The target is a cyanobacterial protein containing a DUF1311 domain, and the sequence used here may be just one domain of it. The site is a mostly helical surface with adjoining loops, offering aromatic, aliphatic and charged side chains.

Target sequence: MQANSANSSSQSNPRSGAIDCSNPQTQQEMNQCAAQGYENADRELQAMYQQMQGQMSDNARSQLETAQKEWVEFRTAECHLEAKANEGGSMYPTVLYRCMERVTRDRMKQLQEQVNVKRQIVN

The binder is a nanobody, and it starts as: QVQLQESGGGLVQAGGSLRLSCAASGSTISNYPVGWYRQAPGKQREFVAISIGGYTNYAGSVKGRFTISRDNAKNTVYLQMNSLEPEDTAVYYCNVGSSFGQYWGQGTQVTVSA

Modelled complex:
Amino acid sequence: MQANSANSSSQSNPRSGAIDCSNPQTQQEMNQCAAQGYENADRELQAMYQQMQGQMSDNARSQLETAQKEWVEFRTAECHLEAKANEGGSMYPTVLYRCMERVTRDRMKQLQEQVNVKRQIVN
Amino acid sequence: QVQLQESGGGLVQAGGSLRLSCAASGSTISNYPVGWYRQAPGKQREFVAISIGGYTNYAGSVKGRFTISRDNAKNTVYLQMNSLEPEDTAVYYCNVGSSFGQYWGQGTQVTVSA
Repeated sequence: MQANSANSSSQSNPRSGAIDCSNPQTQQEMNQCAAQGYENADRELQAMYQQMQGQMSDNARSQLETAQKEWVEFRTAECHLEAKANEGGSMYPTVLYRCMERVTRDRMKQLQEQVNVKRQIVN
Repeated sequence: QVQLQESGGGLVQAGGSLRLSCAASGSTISNYPVGWYRQAPGKQREFVAISIGGYTNYAGSVKGRFTISRDNAKNTVYLQMNSLEPEDTAVYYCNVGSSFGQYWGQGTQVTVSA
């Protein structure tokens, strides 16, 4: 959103939700929109992850927790690597968050495929 | 819900140093990107530094002078600002991008006098 509005309302928040993410106009807007995309994907993954945990034995749940922790570290490392070409530039947060969204959505697909395979095998 | 409180701003002469703190409450921030942004009068908010996991990145204008760091035990992120210049004068905000949205602190004023 407009920097002047956020600037002049230091007692009120920046307009994090007021940006038109179909057509961001500034680097700050691009950063915020990319972050929003990542946040939405992460929220969806957490919901899927919670549902999976609720259907598992304690041992399987512990193994999933370990795998998910390691995957979070992978997401961080992979997306830092992808954003490295923008090191020192204003685009770094945008590239980082876009990568994090993509990797997160890929993870959701991987987990859904594992659930589908188990259902097919059992049935 | 995450709440963020920045502190450590103030008035400093050029060449001086300040350390900003961003203390989080309500949820752990160790696995989320945490960034520092700044907004000078009449300008758009601009990226300064970001920390995610063990990785950091900086805007070119502050690289080598500013250092972002985390203390996960205190749920706090810091911005060490050295060799301050008048052009660093701005309100500094920390930001966390979590699964439940972006959270911003209220900002802390840094003023660097010539």

Residues are numbered sequentially along each chain, not by an antibody scheme. Every structure and binding effect described here is computed, and none is measured.

At the start, the binder's CDR1 rests Pro33 against the target's Tyr38, Tyr97 and Met100. CDR2 reaches from the target's Thr76 and His80 to its Tyr92, while CDR3 lies along the helix bearing the target's Glu39, Asp42 and Arg43. Each variant is compared with the best design so far, called the template.

## Variant 1: Ser99Gly

Ser99 in CDR3 packs against the target's Asp42 and Arg43, hydrogen bonding to the first through its side chain and the second through its backbone. Basically, Ser99Gly leaves predicted binding about where it was, and the template stays.

Gly99 makes a backbone hydrogen bond to Asp42, and the binder's Phe100 picks up the target's Gln46, while a few polar contacts lapse elsewhere. The serine hydroxyl seems dispensable.

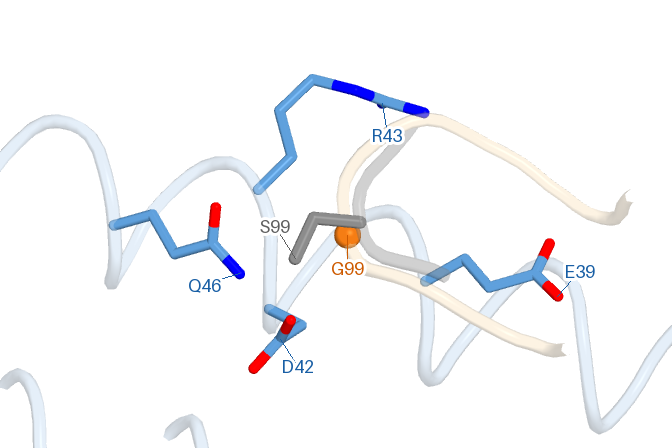
Ser99Gly near the target's Glu39, Asp42, Arg43 and Gln46, with the old side chain gray, the new one orange and target residues blue. Throughout, dashed lines are the polar contacts of just the one model drawn; some don't hold up in repeat predictions, and the text doesn't count them.

## Variant 2: Tyr58Glu + Ser99Gly

The same serine edit is paired with one in CDR2, where Tyr58 shares a backbone hydrogen bond with the target's Gly88. Introduced into the template, the pair produces a predicted gain in binding, and both edits are kept.

The binder settles differently: Glu58 only grazes Gly88, Gly99 again bonds to Asp42, and the binder's Trp104 meets the target's Arg15. Since Ser99Gly was neutral alone, Glu58 probably supplies the gain, by itself or with the glycine, though its contacts do not show how.

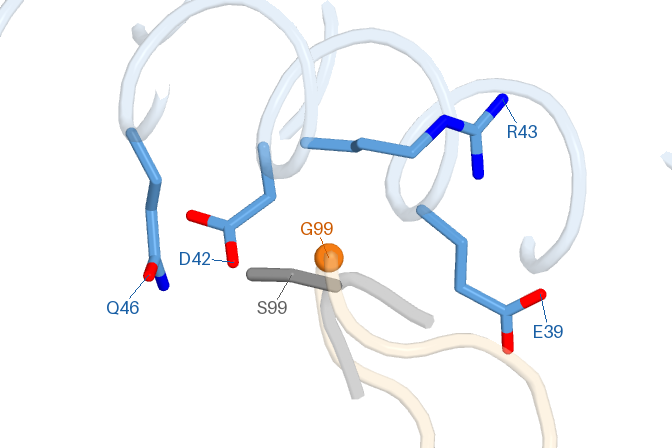
Ser99Gly beside the target's Glu39, Asp42, Arg43 and Gln46.

## Variant 3: Ile52Gln

Ile52 in CDR2 packs against the target's Thr76, Leu96 and Met100. In the calculations, Ile52Gln appears to boost binding, and it joins the template.

The pose adjusts, and Gln52 hydrogen bonds to the target's Thr76 and His80 while packing on both and on Met100. The binder's Pro33 loses the target's Tyr38. Glutamine likely suits this partly polar spot because its stem can pack while its amide finds partners that isoleucine cannot use.

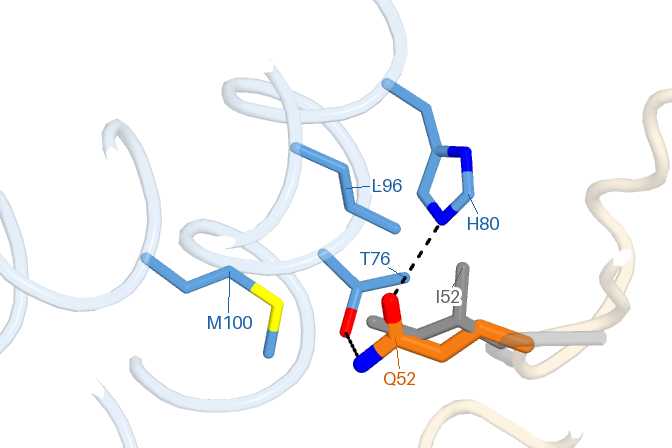
Ile52Gln among the target's Thr76, His80, Leu96 and Met100.

## Variant 4: Tyr55Phe + Gly101Lys

Tyr55 in CDR2 lies on the target's Thr76, Ala77 and His80, and Gly101 in CDR3 brushes its Glu39. Together, these edits push predicted binding sharply downward, so neither is kept.

Phe55 retains the tyrosine's packing partners, and Lys101 forms no salt bridge with Glu39. Some packing is even gained elsewhere, so the contacts leave the loss unexplained, and this variant cannot separate the two edits.

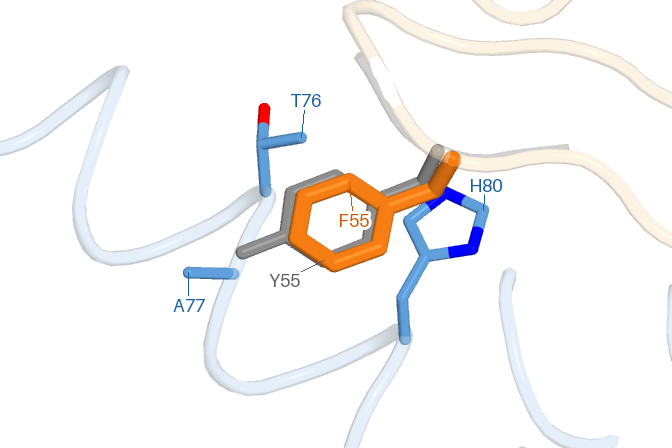
Tyr55Phe against the target's Thr76, Ala77 and His80.

## Variant 5: Gln52Lys

The binder's Gln52 hydrogen bonds to the target's Thr76 and His80. Placed in the template, Gln52Lys produces a large predicted loss and is dropped.

No reliable pose emerges. Lysine can donate hydrogen bonds but cannot accept them, and its charge may be costly to bury near the target's Met100.

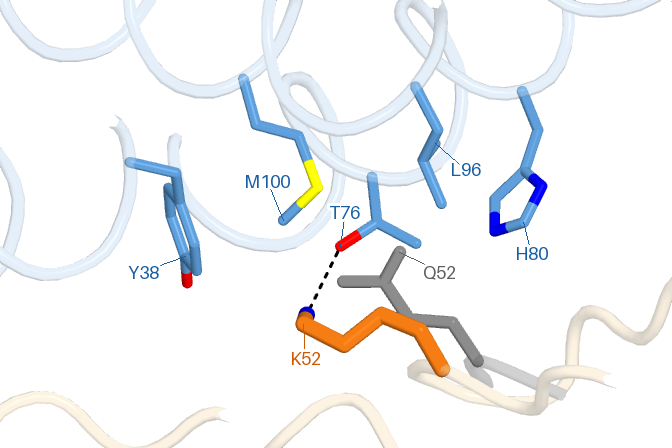
Gln52Lys with the target's Tyr38, Thr76, His80, Leu96 and Met100.

## Variant 6: Gly97Asp

Gly97 in CDR3 makes only glancing contact with the target's Tyr38, Glu39 and Tyr97. In the model, Gly97Asp appears to compromise binding severely, and the template is unchanged.

The complex cannot be placed with confidence. A plausible reason is that the carboxylate would shed water beside two aromatic rings while facing the like charge of Glu39.

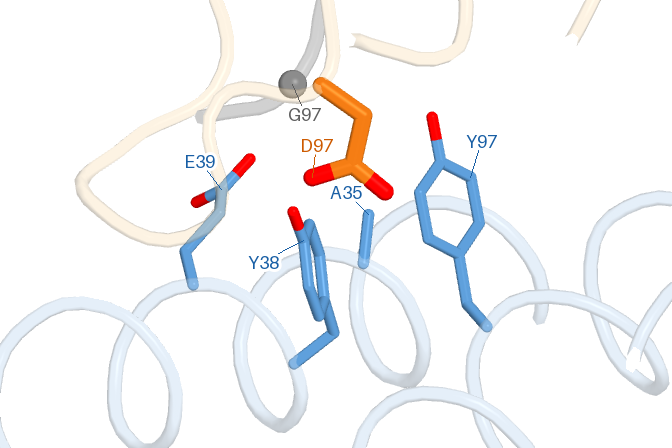
Gly97Asp, laid onto the earlier design's pose, near the target's Ala35, Tyr38, Glu39 and Tyr97.

## Variant 7: Gly99Asp + Gly101Thr

In the template, the binder's Gly99 backbone bonds to the target's Asp42 and Arg43, and Gly101 skims its Glu39. Basically, the pair moves predicted binding neither way and is not carried forward.

The binder repositions, leaving both new residues with little contact beyond a touch on Glu39. The loop may be able to rearrange around these side chains, or their effects may cancel.

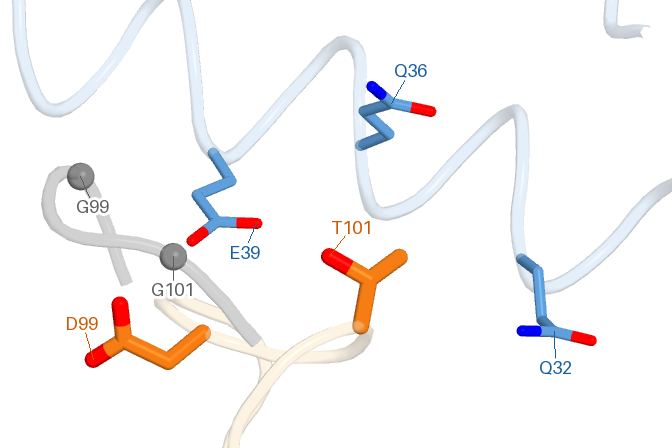
Gly99Asp + Gly101Thr near the target's Gln32, Gln36 and Glu39, with the old binder laid onto the new pose.

## Variant 8: Gly97Val

The binder's Gly97 still has only faint contact with the target's Tyr38, Glu39 and Tyr97. Introduced into the template, Gly97Val produces a large predicted gain and is retained.

Val97 packs on the target's Ala35, Tyr38 and Tyr97, and the binder's Pro33 regains Tyr38, although its Gln102 loses some contact with Glu39. Valine probably fills a nonpolar hollow that glycine left empty. Aspartate is similar in size, so the contrast between them points to chemistry as well as fit.

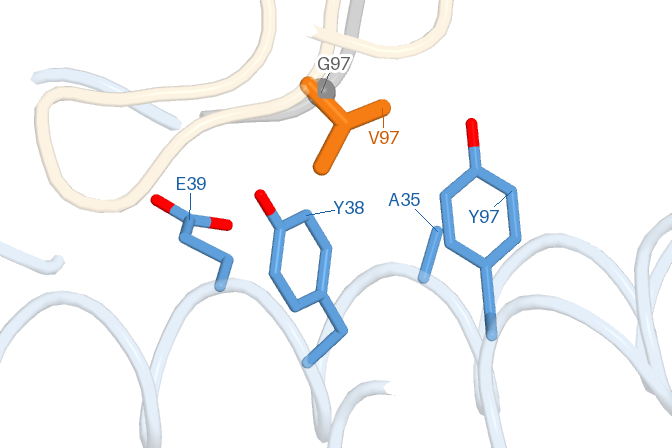
Gly97Val among the target's Ala35, Tyr38, Glu39 and Tyr97.

## Variant 9: Tyr55Gly + Phe100Tyr

The binder's Tyr55 covers the target's Thr76, Ala77 and His80, while Phe100 in CDR3 rests on its Gln46. By the prediction, the pair weakens binding greatly, and both edits are discarded.

The pose moves, Gly55 scarcely reaches His80, and Tyr100 finds no lasting partner. The binder's Gln52 also loses both hydrogen bonds. The ring at 55 may help hold that part of CDR2 in place, but either edit could contribute.

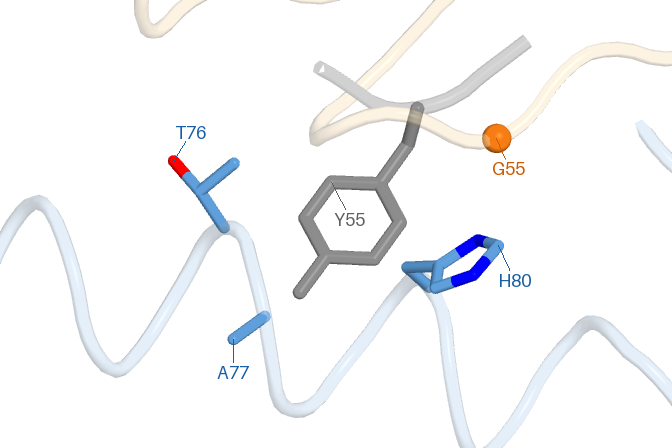
Tyr55Gly beside the target's Thr76, Ala77 and His80.

## Variant 10: Ser98Arg

Ser98 in CDR3 lightly touches the target's Tyr38, Glu39 and Asp42. Basically, Ser98Arg pushes predicted binding downward, so the template stands.

Despite the two nearby acids, Arg98 forms no salt bridge and stays as loosely engaged as serine. Neighbouring binder residues gain contacts, so the cause is unclear, though a long side chain may sit awkwardly in this loop.

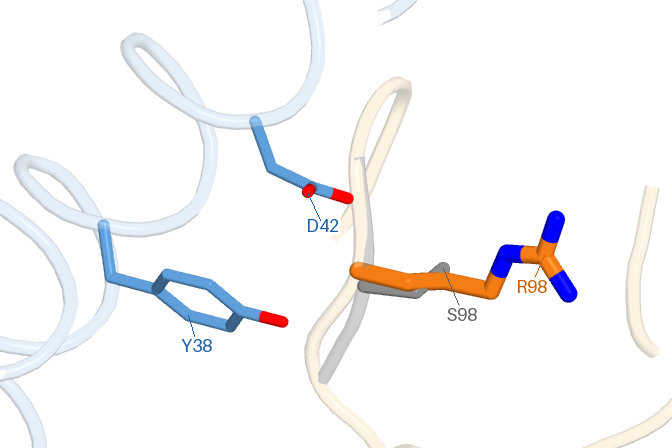
Ser98Arg near the target's Tyr38 and Asp42.

## Variant 11: Ser98Gly + Gln102Asn

The binder's Ser98 has the same faint contacts, while Gln102 in CDR3 packs on the target's Ala35 and hydrogen bonds to its Glu39. Added to the template, the pair produces a predicted gain, and both edits are adopted.

Neither new residue does more than graze the target, but the binder's Val97 now also packs on Glu39. Smaller neighbours may let the valine seat more fully, although neither edit can be credited alone.

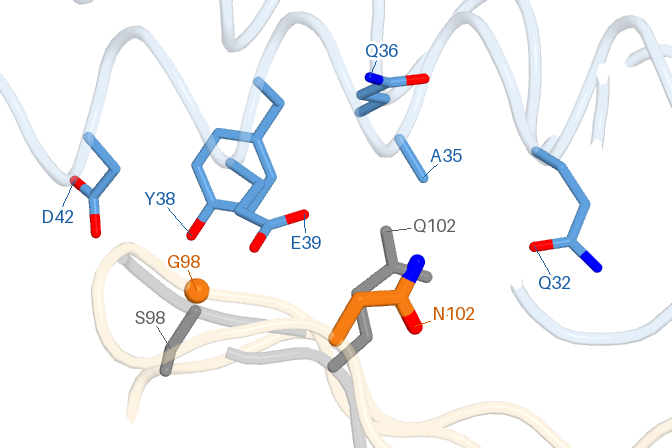
Ser98Gly + Gln102Asn along the target's Gln32, Ala35, Tyr38, Glu39 and Asp42.

## Variant 12: Gly101Lys

The binder's Gly101 makes only passing contact with the target's Glu39. In the calculations, Gly101Lys on its own appears to compromise binding badly, and it is rejected.

Lys101 packs on Ala6 near the target's N-terminus instead of pairing with Glu39, and the binder's Asn31 loses the target's Val72. Lysine may disturb the shape of CDR3. It could therefore account for the loss in variant 4, leaving the effect of Tyr55Phe unknown.

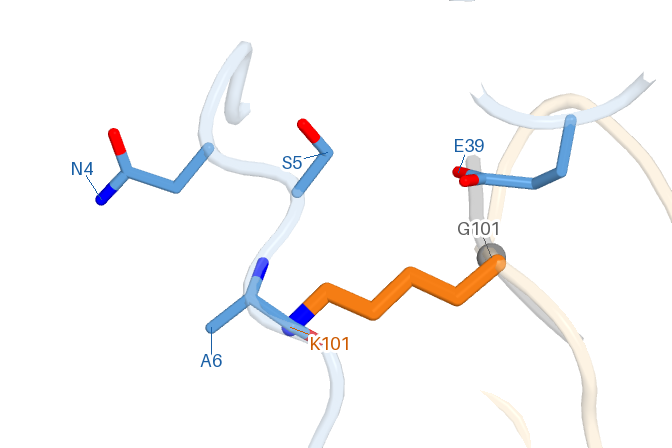
Gly101Lys with the target's Asn4, Ser5, Ala6 and Glu39.

## Variant 13: Asn31Arg + Gln52Tyr

Asn31 in CDR1 packs on the target's Val72, and the binder's Gln52 bonds to its Thr76 and His80. Together, the edits push predicted binding downward and are set aside.

In a shifted pose, Arg31 has no stable contact. Tyr52 hydrogen bonds to the target's Arg75 and Thr76 and keeps Met100, but gives up His80. Losing either Val72 or His80 might explain the result.

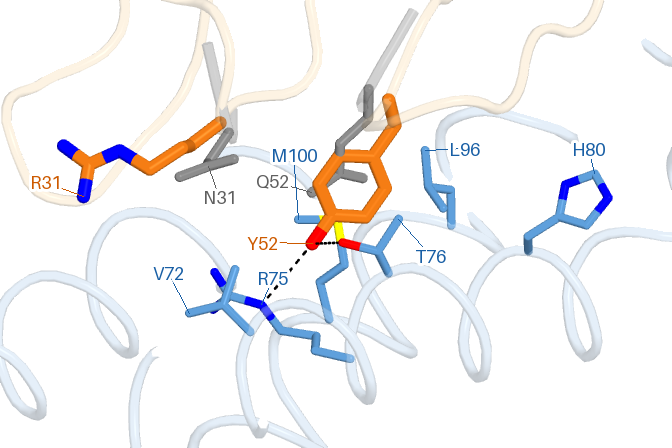
Asn31Arg + Gln52Tyr near the target's Val72, Arg75, Thr76, His80 and Met100.

## Variant 14: Asn102Pro

The binder's Asn102 sits loosely by the target's Gln32, Ala35 and Glu39. Introduced into the template, Asn102Pro produces a predicted loss and is not kept.

Pro102 packs on Glu39, but the binder's Val97 loses that contact and its Asn31 leaves the target's Val72. Proline restricts the backbone and may pull CDR3 from its preferred shape.

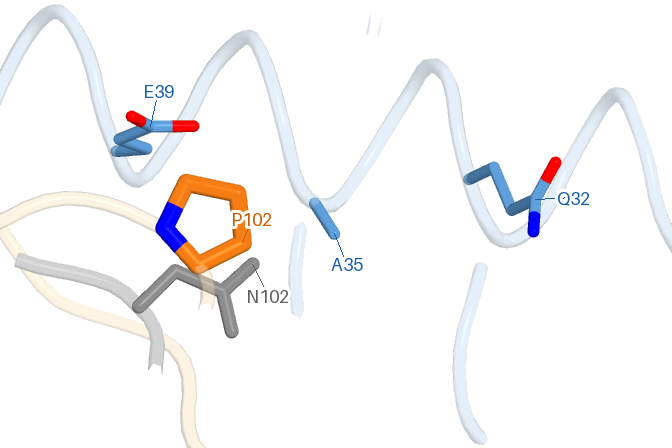
Asn102Pro beside the target's Gln32, Ala35 and Glu39.

## Variant 15: Asn95Asp

Asn95, at the base of CDR3, just reaches the target's Tyr97. In the model, Asn95Asp appears to weaken binding, so asparagine stays.

Asp95 does form a salt bridge with the target's Arg15. That pairing may not repay the cost of partly burying a charge, a reminder that a new contact need not be a net gain.

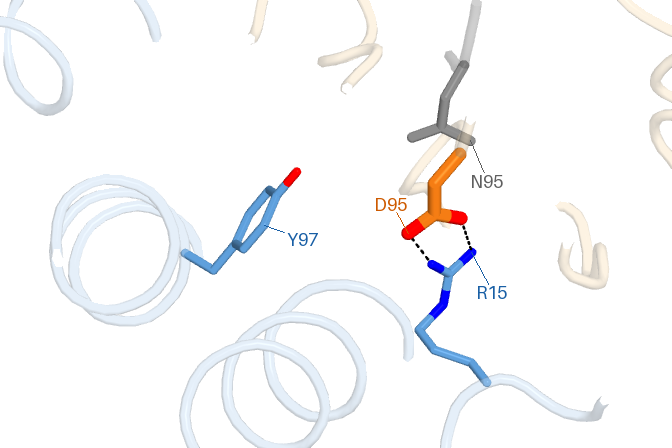
Asn95Asp with the target's Arg15 and Tyr97.

## Variant 16: Gly98Lys

The binder's Gly98 skirts the target's Tyr38, Glu39 and Asp42. Basically, Gly98Lys sends predicted binding downward, and glycine remains.

Like arginine before it, Lys98 pairs with neither acid. Contacts gained elsewhere do not explain the loss, but the two results suggest that long, positive side chains are a poor match here.

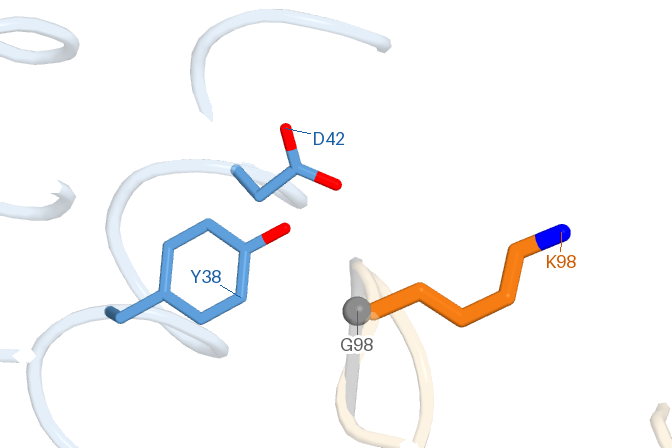
Gly98Lys near the target's Tyr38 and Asp42.

## Variant 17: Gly101Asn

The binder's Gly101 is again only in light contact with the target's Glu39. Placed in the template, Gly101Asn produces a predicted loss and is dropped.

Asn101 engages Glu39 no better, and the binder's Val97 stops packing on it. Glycine may best preserve this loop's shape, though it is not strictly required: threonine was tolerated alongside Gly99Asp in an earlier template.

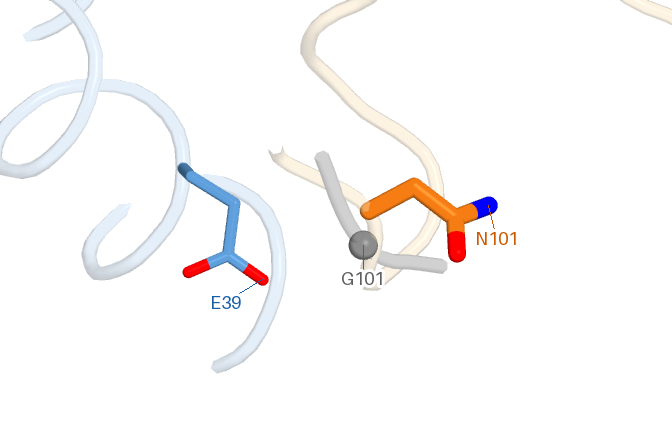
Gly101Asn beside the target's Glu39.

## Variant 18: Tyr32Glu

Tyr32 in CDR1 has marginal contact with the target's Tyr38 and Asp42. By the prediction, Tyr32Glu appears to be neutral, and the template is unchanged.

Glu32 hydrogen bonds to Tyr38, but it sits near the like charge of Asp42, and the binder's Pro33 loses its packing on Tyr38. These effects may roughly cancel.

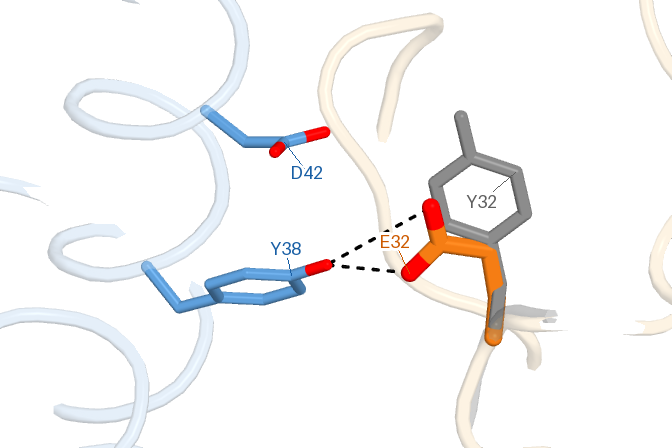
Tyr32Glu next to the target's Tyr38 and Asp42.

## The final design

The best design is variant 11, carrying Ile52Gln + Tyr58Glu + Gly97Val + Ser98Gly + Ser99Gly + Gln102Asn. Its interface is modelled with confidence, and it is predicted to bind far better than the starting nanobody.

Final sequence: QVQLQESGGGLVQAGGSLRLSCAASGSTISNYPVGWYRQAPGKQREFVAISQGGYTNEAGSVKGRFTISRDNAKNTVYLQMNSLEPEDTAVYYCNVVGGFGNYWGQGTQVTVSA

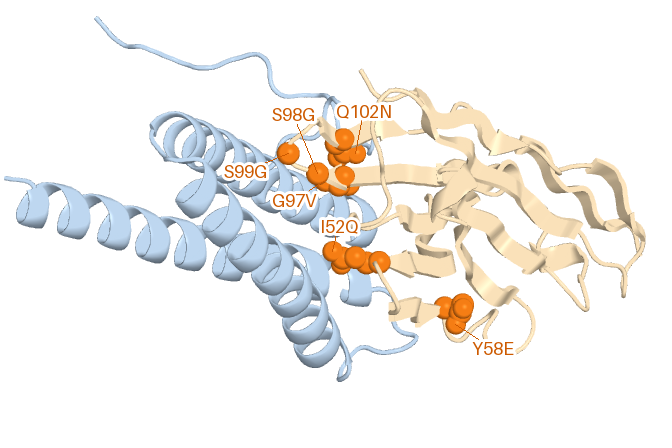
The whole final complex, with the target pale blue, the binder pale orange and the side chains that differ from the start as orange spheres.

## What this target wants

The predictions favor a compact nonpolar side chain, here valine, at binder position 97, working with Pro33 to cover the target's Tyr38 and Tyr97. At binder position 52 they favor glutamine, a neutral residue that bonds to the target's Thr76 and His80 while packing on its Met100. An aromatic ring at 55 covers the same threonine and histidine and seems worth keeping.

The binder's Phe47, Ile50 and Asn57 hold the target's Tyr92 and Pro93, while its Gly60 and Lys63 engage the target's Gly88 and Glu87. These positions were never varied, so their ideal side chains are unknown. Glutamate at binder position 58 is favored alongside Gly99, for reasons that remain unclear.

Around the binder's Val97, the predictions lean toward small residues: glycine at 98, 99 and 101, and asparagine at 102. They disfavor aspartate at 95 or 97, lysine at 52, asparagine at 101 and proline at 102. Although the target's Glu39 and Asp42 seem to invite a positive partner, the basic residues tried at binder positions 98 and 101 never pair with them, and each lowers predicted binding.